Researcher: I want to understand what makes a nanobody better against YybR, a putative HTH-type transcriptional regulator from Pseudomonadota. Here are the two chains we start from.
Target: MTNEKRPPWNPYLATCPTRQVLDCVADKWAVLIIGLLLGGPRRFGELRRDIEGVSQKMLTQTLRSLERDGIIDRKVFASVPPKVEYSLSTLGESLATALDELRLWAEKNIEDVLRNRELYDGASDRQE
Starting nanobody: EVQLVESGGGLVQAGGSLRLSCVASGIDVEYSELAWYRQPPGNERDWVATIYDEDPTYADSVKGRFTVSRDNAKNTLYLQMNSLEPEDTATYYCWDVLLEIWGQGTLVTVSS

Backbone model:
Amino acid sequence: MTNEKRPPWNPYLATCPTRQVLDCVADKWAVLIIGLLLGGPRRFGELRRDIEGVSQKMLTQTLRSLERDGIIDRKVFASVPPKVEYSLSTLGESLATALDELRLWAEKNIEDVLRNRELYDGASDRQE
Amino acid sequence: EVQLVESGGGLVQAGGSLRLSCVASGIDVEYSELAWYRQPPGNERDWVATIYDEDPTYADSVKGRFTVSRDNAKNTLYLQMNSLEPEDTATYYCWDVLLEIWGQGTLVTVSS
């Protein structure tokens, strides 16, 4: 009989659970949070301040999703009042490495992307 | 500006009930983490209850007697206190765990 190992995951199937991770990290807020946490633990207010344009709703929902997936850890330090910090888990650090390559690509290529967008939009507006 | 304002405290006899309210402004309670603390006279502030993503948790001393709840439409956190004991006498505070903001407190006195 063959090995009881399951077949490799196939993200081109609609039911593949690896799509759930792809959906998570396709959210720009998740990528930005992970990037900040590479620099060390942060509190909610620090993340909210450092990520321009993020609402309390989006930051809360994204942090809960990342925690649920084990990408970040939420630590409560005993005090009165308690202090809460977010940090990357070991799993989150490995994901951050992959995302850092994407961030570097984006920073290197954003001018070309914007230029191509302007060309496309200019062609759409072209008239006689 | 964020503010938390507690109300509903007062004098009640042992075995009685009280409902505390914490009205928030400048924040959305649905997307925060809110807690009740209490400070008995001459003592340190103690945790009572927290509500996180619809999941309440309680200190052992209040389980079964106190219920924390949230009304998102009114942007208000509640603490329903039943079967009150003199040991529950304290100033009760609302705390936003994420934004790290205290309310001003409301005094509860339970007489025997």
How does this design sit?

Modeller: Numbering runs straight along each chain, not by an antibody scheme. CDR1 lies on a target helix: the backbone of binder Tyr31 hydrogen-bonds to target Gln56 and Thr60, and its side chain covers Gln56, Lys57, Thr60 and Gln61. Nearby, binder Glu33 pairs with target Arg74. In CDR2, Tyr52 and Asp53 meet target Arg64. In CDR3, Trp95 rests on Pro81 and Pro82, Val97 on Val84, Leu98 and Leu99 on Phe44, and Glu100 forms a salt bridge with Arg43. Framework residues Tyr37, Arg45 and Trp102 add contacts around Val80 to Pro82.

Researcher: How far can I trust what follows?

Modeller: Every structure and every change in binding here is a model's prediction; none of it has been observed in an experiment.

Researcher: Take L98V + E100T in CDR3. Leu98 sits on target Phe44, and Glu100 pairs with target Arg43. What does the mutant do?

Modeller: It is strongly disfavored by the calculation, so the starting design remains the incumbent. The model finds no reliable placement for this mutant, so there are no new contacts to read. A likely factor is that threonine has no charge to offer Arg43, but the two edits can't be separated.

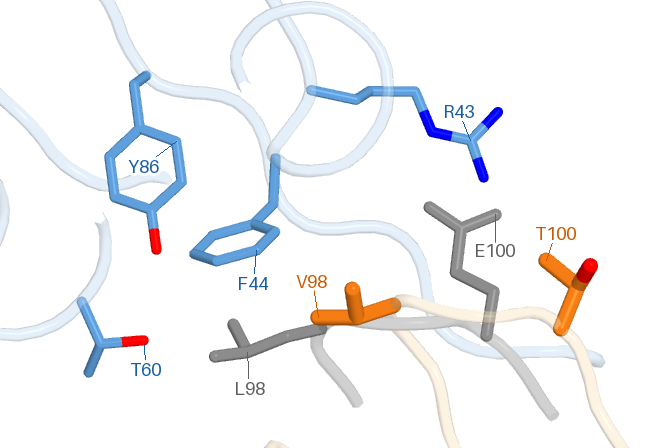
Close-up of L98V + E100T, with the old side chains gray, the new ones orange and the target's residues, including Arg43 and Phe44, blue. Each close-up shows one of several predicted models, with close polar atoms joined by dashes; the description keeps to bonds found in a majority of the models.

Researcher: Next, Y52D + L99F. Tyr52 in CDR2 lies against target Arg64 and hydrogen-bonds to Glu67; Leu99 in CDR3 rests on Phe44.

Modeller: The calculation favors this one, and it becomes the incumbent. Phe99 now reaches Arg48 and Gln56 as well as Phe44, while Asp52 only grazes Arg64. The larger aromatic side chain probably helps by covering more of the target, though the share owed to Asp52 is unknown.

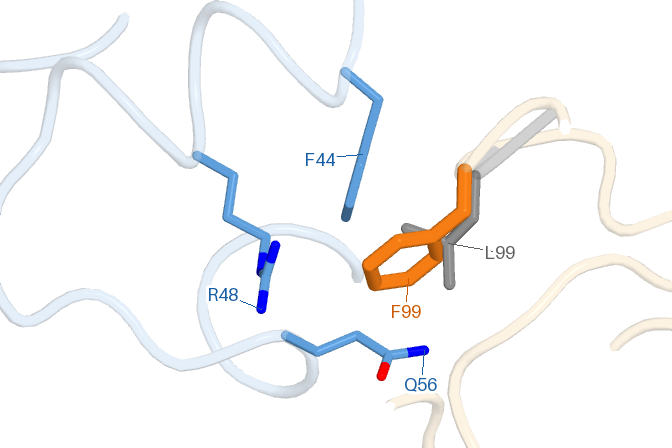
Close-up of L99F beside target Phe44, Arg48 and Gln56.

Researcher: Now D53E + W95M. Asp53 in CDR2 packs against Arg64 and forms a salt bridge with it; Trp95 in CDR3 now rests on Pro81.

Modeller: Another predicted gain, so both edits are carried forward. Glu53 keeps the contact and the salt bridge with Arg64. Met95 shifts to Pro82, where binder Val97 now packs too. Methionine is still greasy enough to suit a proline, but the contacts don't show which edit matters.

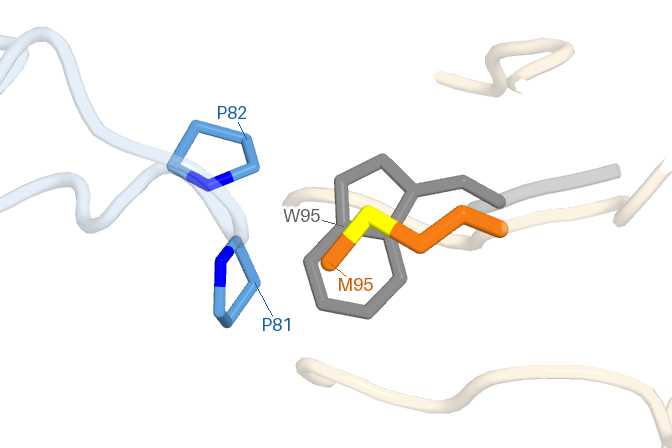
Close-up of W95M beside target Pro81 and Pro82.

Researcher: What about D28E + M95D? The backbone of Asp28 in CDR1 hydrogen-bonds to Gln56, and Met95 packs against Pro82.

Modeller: This mutant is disfavored, and the incumbent stands. Glu28 keeps the backbone bond, and neighboring Ser32 gains a hydrogen bond to Gln56. Asp95, however, has only slight contact with Pro81 and Pro82. A charged side chain likely gains little from two nonpolar prolines.

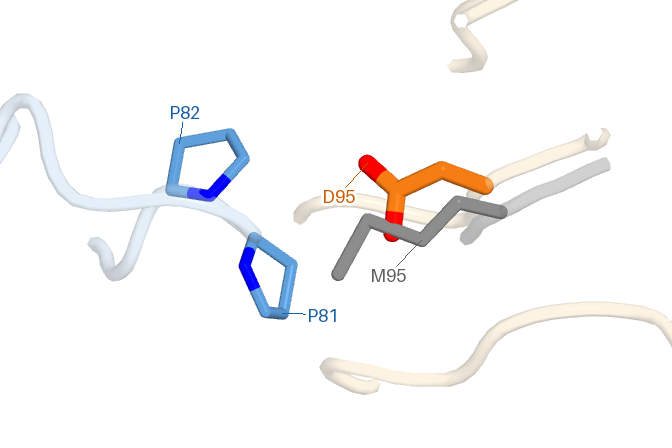
Close-up of M95D beside target Pro81 and Pro82.

Researcher: Then a set of four: I27M + Y31M + E33D + D52G. Ile27 grazes Gln56, Tyr31 holds the helix through Gln56, Lys57 and Thr60, Glu33 pairs with Arg74, and Asp52 has slight contact with Arg64.

Modeller: A large predicted loss; nothing is carried forward. Oddly, most contacts survive. Met27 still grazes Gln56, Met31 keeps the backbone bonds and touches the same residues, and Asp33 still pairs with Arg74. Only Gly52 loses its contact. The contact list doesn't account for so large a drop. Losing the aromatic ring at 31 may contribute, but four edits came together.

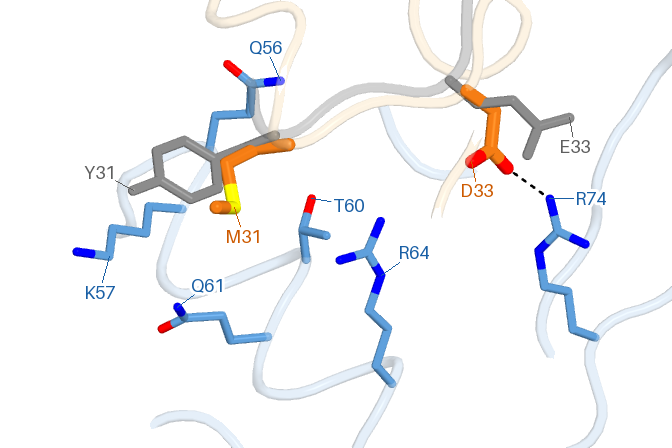
Close-up of Y31M + E33D beside target Gln56, Lys57, Thr60 and Arg74.

Researcher: E54D + M95W puts tryptophan back at 95. Glu54 in CDR2 has no steady contact with the target, and Met95 is on Pro82.

Modeller: The calculation sees no real difference, so the incumbent is kept. Asp54 still touches nothing steadily. Trp95 moves to Pro81, Val97 loses Pro82, and Asp52 picks up a salt bridge with Arg64. Both side chains at 95 are large and nonpolar, which may be why the prolines accept either. It also leaves open how much W95M contributed earlier.

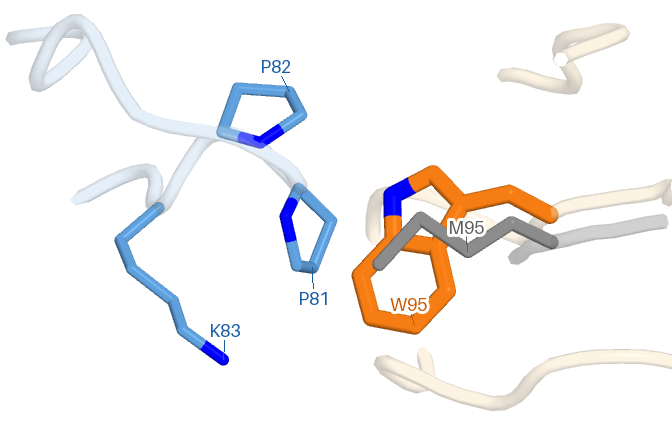
Close-up of M95W beside target Pro81, Pro82 and Lys83.

Researcher: Back to CDR1 with Y31N + S32G. Tyr31 has its backbone bonds to Gln56 and Thr60 and packs on both, plus Lys57. Ser32 only grazes Gln56.

Modeller: Strongly disfavored, so the incumbent holds. Asn31 keeps the backbone bonds, but its side chain packs only on Lys57. Gly32 makes slight contact with Gln56 and Arg64, and Phe99 loses Arg48. The small polar asparagine probably covers too little of the helix, though S32G may also play a part.

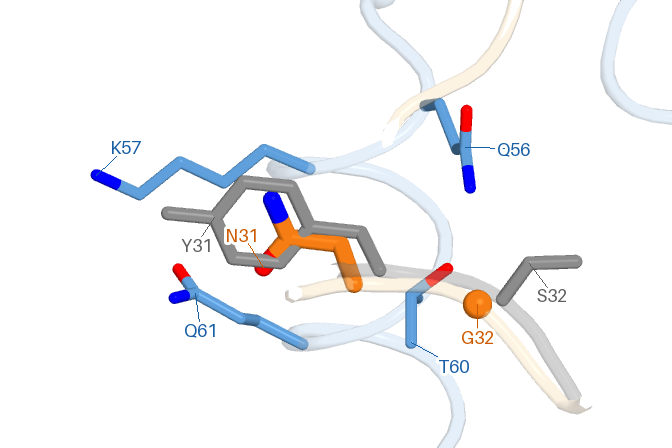
Close-up of Y31N + S32G beside target Gln56, Lys57, Thr60 and Gln61.

Researcher: And Y31E + F99I? Tyr31 is as before, and Phe99 packs on Phe44, Arg48 and Gln56.

Modeller: The predicted loss is large, and both edits are dropped. Glu31 still packs on Lys57 but bonds only to Thr60, and Asp28 loses its backbone bond to Gln56. Ile99 is left with Gln56 alone. Each edit gives up an aromatic ring and some coverage, a plausible cause that can't be divided between them.

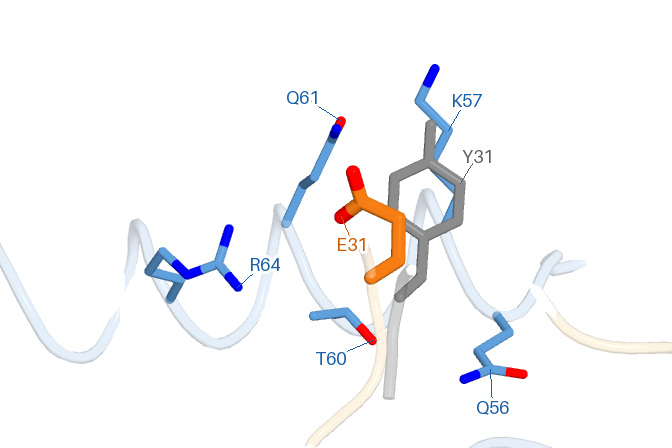
Close-up of Y31E beside target Gln56, Lys57, Thr60, Gln61 and Arg64.

Researcher: Four more at once: Y31R + E53Q + L98V + E100Q. Tyr31 covers the helix, Glu53 pairs with Arg64, Leu98 sits on Phe44, and Glu100 both packs on Arg43 and pairs with it.

Modeller: The calculation disfavors it heavily, and the incumbent is unchanged. The model can't place this mutant dependably, so its contacts are unknown. Both glutamines lack the negative charge that paired with an arginine, which likely hurts, but no single edit can be blamed.

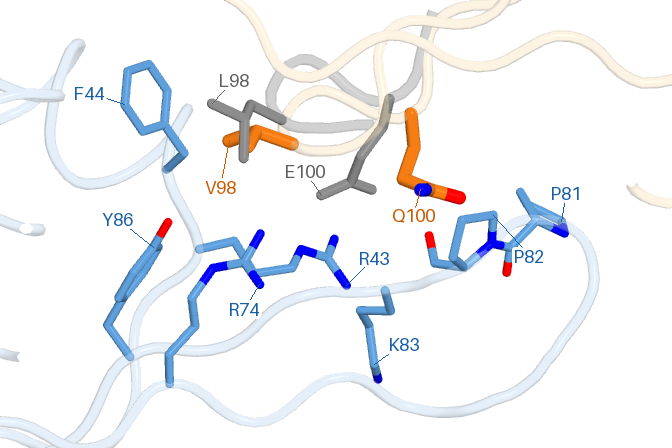
Close-up of L98V + E100Q laid onto the earlier design's pose, with target Arg43, Phe44 and Pro82 among the residues drawn.

Researcher: Consider E33F + E54D + D55E + V97I. Glu33 pairs with Arg74, Glu54 and Asp55 touch nothing steadily, and Val97 packs on Pro82.

Modeller: This mutant is favored and becomes the incumbent, with all four edits. Phe33 packs on Val76 and Val84, and Ile97 touches Pro82 and Val84. Asp52 takes up a salt bridge with Arg74, Tyr31 adds Gln61, and Leu98 adds Val84. Tyr37 loses Val80. Positions 54 and 55 still make no steady contact. The likely reason is more nonpolar surface against the valines, with Arg74 still paired, but E33F and V97I aren't tested apart.

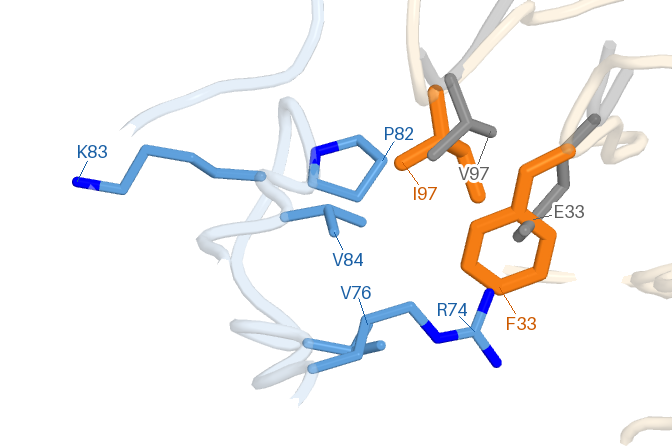
Close-up of E33F + V97I beside target Arg74, Val76, Pro82 and Val84.

Researcher: Now D52Y + M95W, which restores the starting residues at both positions. Asp52 pairs with Arg74, and Met95 packs on Pro82.

Modeller: It is disfavored, and the incumbent stays. Tyr52 packs on Arg74 and hydrogen-bonds to Glu67, while Trp95 covers Pro81 and Pro82. Tyr37 regains Val80, but Leu98 loses Val84, and Trp102 loses Val80 and Pro82. Since M95W was neutral alongside E54D, the lost negative charge at 52 is a reasonable suspect, though that comparison used an earlier incumbent.

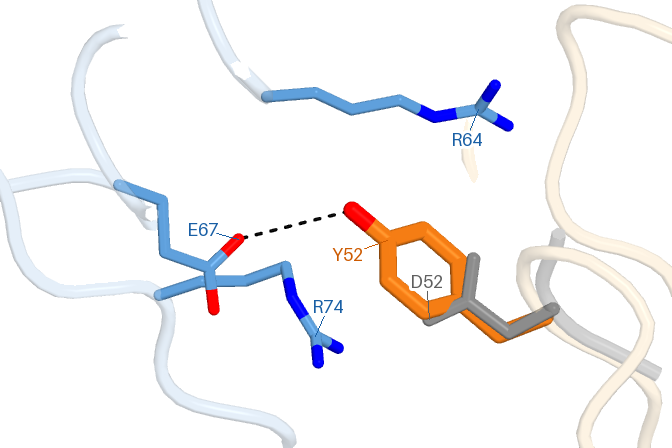
Close-up of D52Y beside target Arg64, Glu67 and Arg74.

Researcher: How does E53D + E100K fare? Glu53 pairs with Arg64, and Glu100 with Arg43.

Modeller: A large predicted loss, so neither edit is kept. Asp53 holds on to Arg64, packing and salt bridge included. Lys100 places a positive charge close to the positive Arg43, and that repulsion is the likelier problem. Leu98 also loses Val84, and Trp102 loses Pro82.

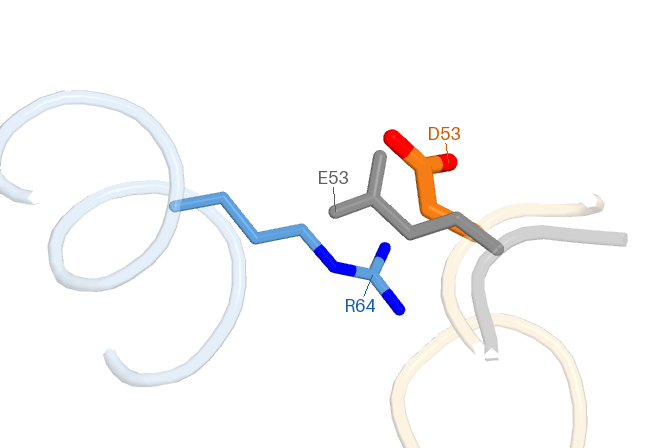
Close-up of E53D beside target Arg64.

Researcher: I97E + E100V moves a negative charge within CDR3. Ile97 packs on Pro82 and Val84; Glu100 pairs with Arg43.

Modeller: The incumbent survives, because this mutant is strongly disfavored. Glu97 keeps Pro82 but not Val84, and Val100 packs on Pro81 with no salt bridge. Phe33 loses both its valines, Leu98 loses Val84, and Asp52 gains a salt bridge with Arg64. The charge now probably sits where the target is greasy, and is missing where the target is positive.

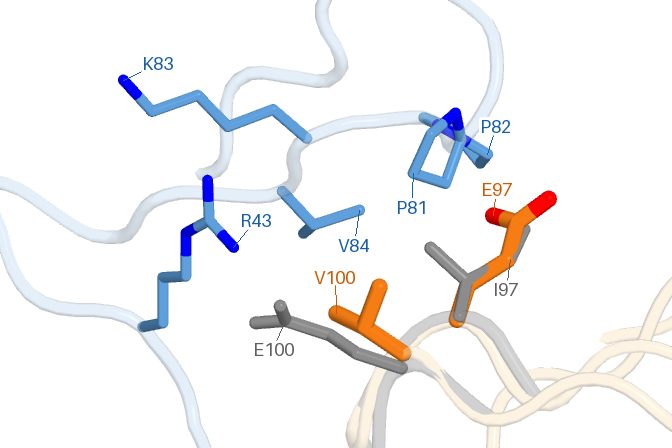
Close-up of I97E + E100V beside target Arg43, Pro82 and Val84.

Researcher: Y31K + L98S? Tyr31 covers Gln56, Lys57, Thr60 and Gln61, and Leu98 touches Phe44 and Val84.

Modeller: Heavily disfavored; the incumbent remains. The binder sits differently here. Lys31 has no steady contact with the target, while position 98 hydrogen-bonds to Arg74 and, through its backbone, to Tyr86. Serine is too small and polar to replace leucine's nonpolar contact, and lysine brings a positive charge toward Lys57. Either could contribute.

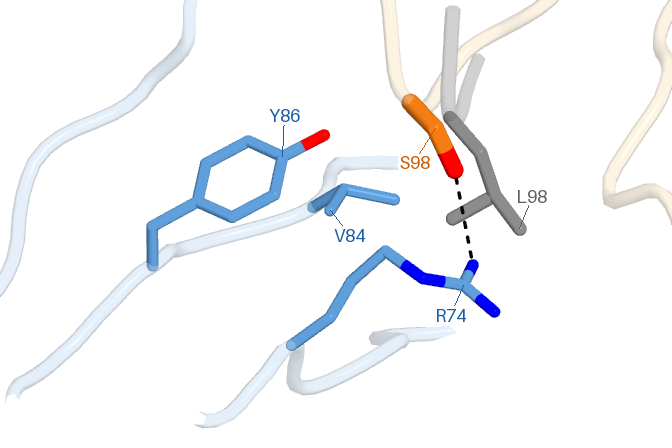
Close-up of L98S, with the old binder laid onto the new pose, beside target Arg74, Val84 and Tyr86.

Researcher: Then a pair of tyrosines, M95Y + L98Y. Met95 is on Pro82, and Leu98 on Phe44 and Val84.

Modeller: The calculation rates it level with the incumbent, which is kept. Tyr98 retains Phe44 and Val84 and adds hydrogen bonds to Arg74 and Tyr86. Tyr95 covers Pro81 and Pro82, and Tyr37 gains Val80. Against that, Phe99 loses Phe44, and Trp102 loses Val80 and Pro82. The gains and losses may roughly cancel.

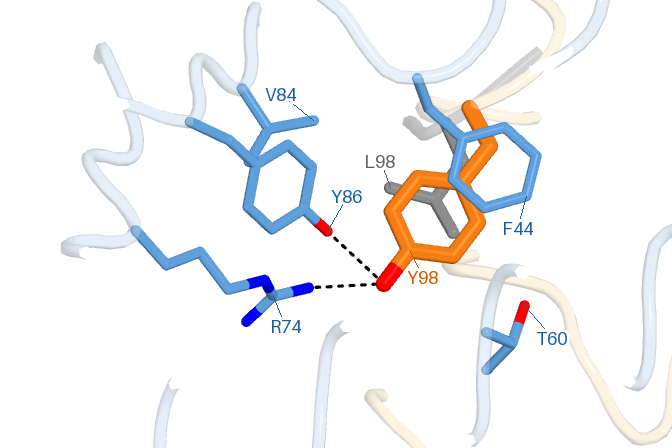
Close-up of L98Y beside target Phe44, Arg74, Val84 and Tyr86.

Researcher: What of Y31W + S32I + L98H + E100Y? Tyr31 covers the helix, Ser32 grazes Gln56 and Arg64, Leu98 touches Phe44 and Val84, and Glu100 pairs with Arg43.

Modeller: The predicted loss is large, and none of the four edits is adopted. The model gives no trustworthy placement, so the new contacts can't be described. Tyrosine at 100 lacks the charge that paired with Arg43, one probable factor among four edits.

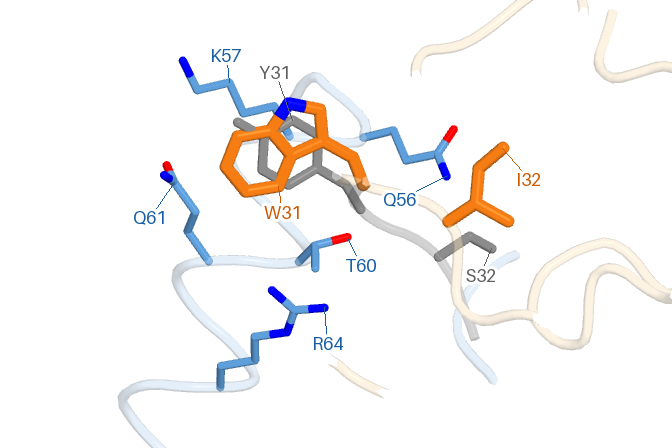
Close-up of Y31W + S32I beside target Gln56, Lys57, Thr60, Gln61 and Arg64.

Researcher: And S32G + F33A? Ser32 grazes Gln56 and Arg64, and Phe33 packs on Val76 and Val84.

Modeller: Strongly disfavored, so the incumbent stands. Ala33 barely reaches Arg74 and has lost both valines. Gly32 keeps slight contact with Gln56, Tyr31 loses Gln61, and Tyr37 gains Val80. Alanine is probably too small to fill phenylalanine's place, although S32G could add to the loss.

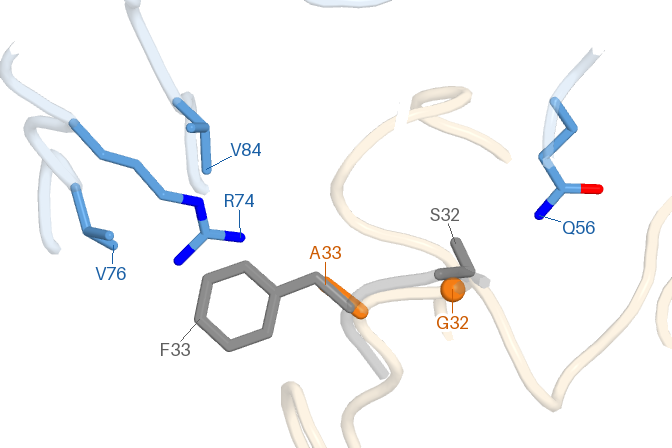
Close-up of S32G + F33A beside target Gln56, Arg74, Val76 and Val84.

Researcher: Which design is the overall best?

Modeller: The mutant that brought in E33F + E54D + D55E + V97I, on top of Y52D + L99F and D53E + W95M. It is strongly favored over the starting design, with a large predicted gain.
Final nanobody: EVQLVESGGGLVQAGGSLRLSCVASGIDVEYSFLAWYRQPPGNERDWVATIDEDEPTYADSVKGRFTVSRDNAKNTLYLQMNSLEPEDTATYYCMDILFEIWGQGTLVTVSS

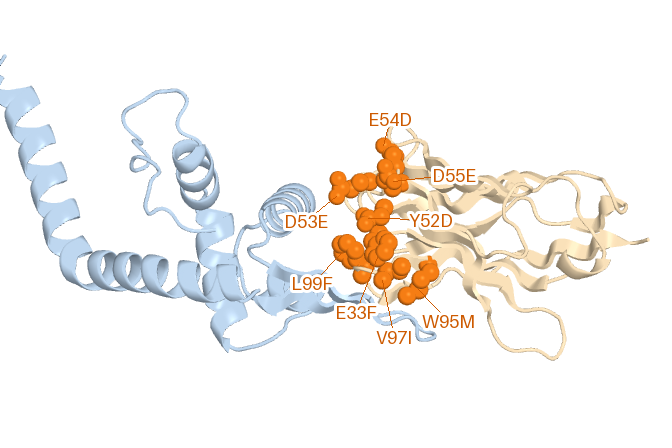
The whole final complex, with the target pale blue, the binder pale orange, and the side chains that differ from the start shown as orange spheres.

Researcher: So what does this target want from a binder?

Modeller: The predictions favor greasy side chains over its nonpolar patches and negative ones beside its arginines.

At 31, keep tyrosine over the Gln56 to Gln61 stretch: methionine, asparagine, glutamate, arginine, lysine and tryptophan all appear in strongly disfavored mutants, though always with other edits. At 33, phenylalanine suits Val76 and Val84, and alanine looks too small. At 97, isoleucine fits Pro82 and Val84, while glutamate appears in a large loss. At 98, leucine or tyrosine serves Phe44 and Val84; valine, serine and histidine occur only in losing mutants. At 99, phenylalanine is favored over leucine, and isoleucine covers less.

Position 95 is more tolerant: methionine, tryptophan and tyrosine all seem workable on the prolines, but aspartate doesn't look promising.

For charge, keep glutamate at 100 for Arg43, since every replacement tried there falls in a strongly disfavored mutant. Keep an acid at 53 for Arg64; glutamate and aspartate both make that salt bridge, and their ranking is unsettled. Aspartate at 52 can pair with Arg74 once Phe33 replaces Glu33.

Avoid positive charge near Arg43, acids against the prolines and valines, and small side chains where a large one covers the target. Most edits came in groups, so these are leanings, not isolated effects.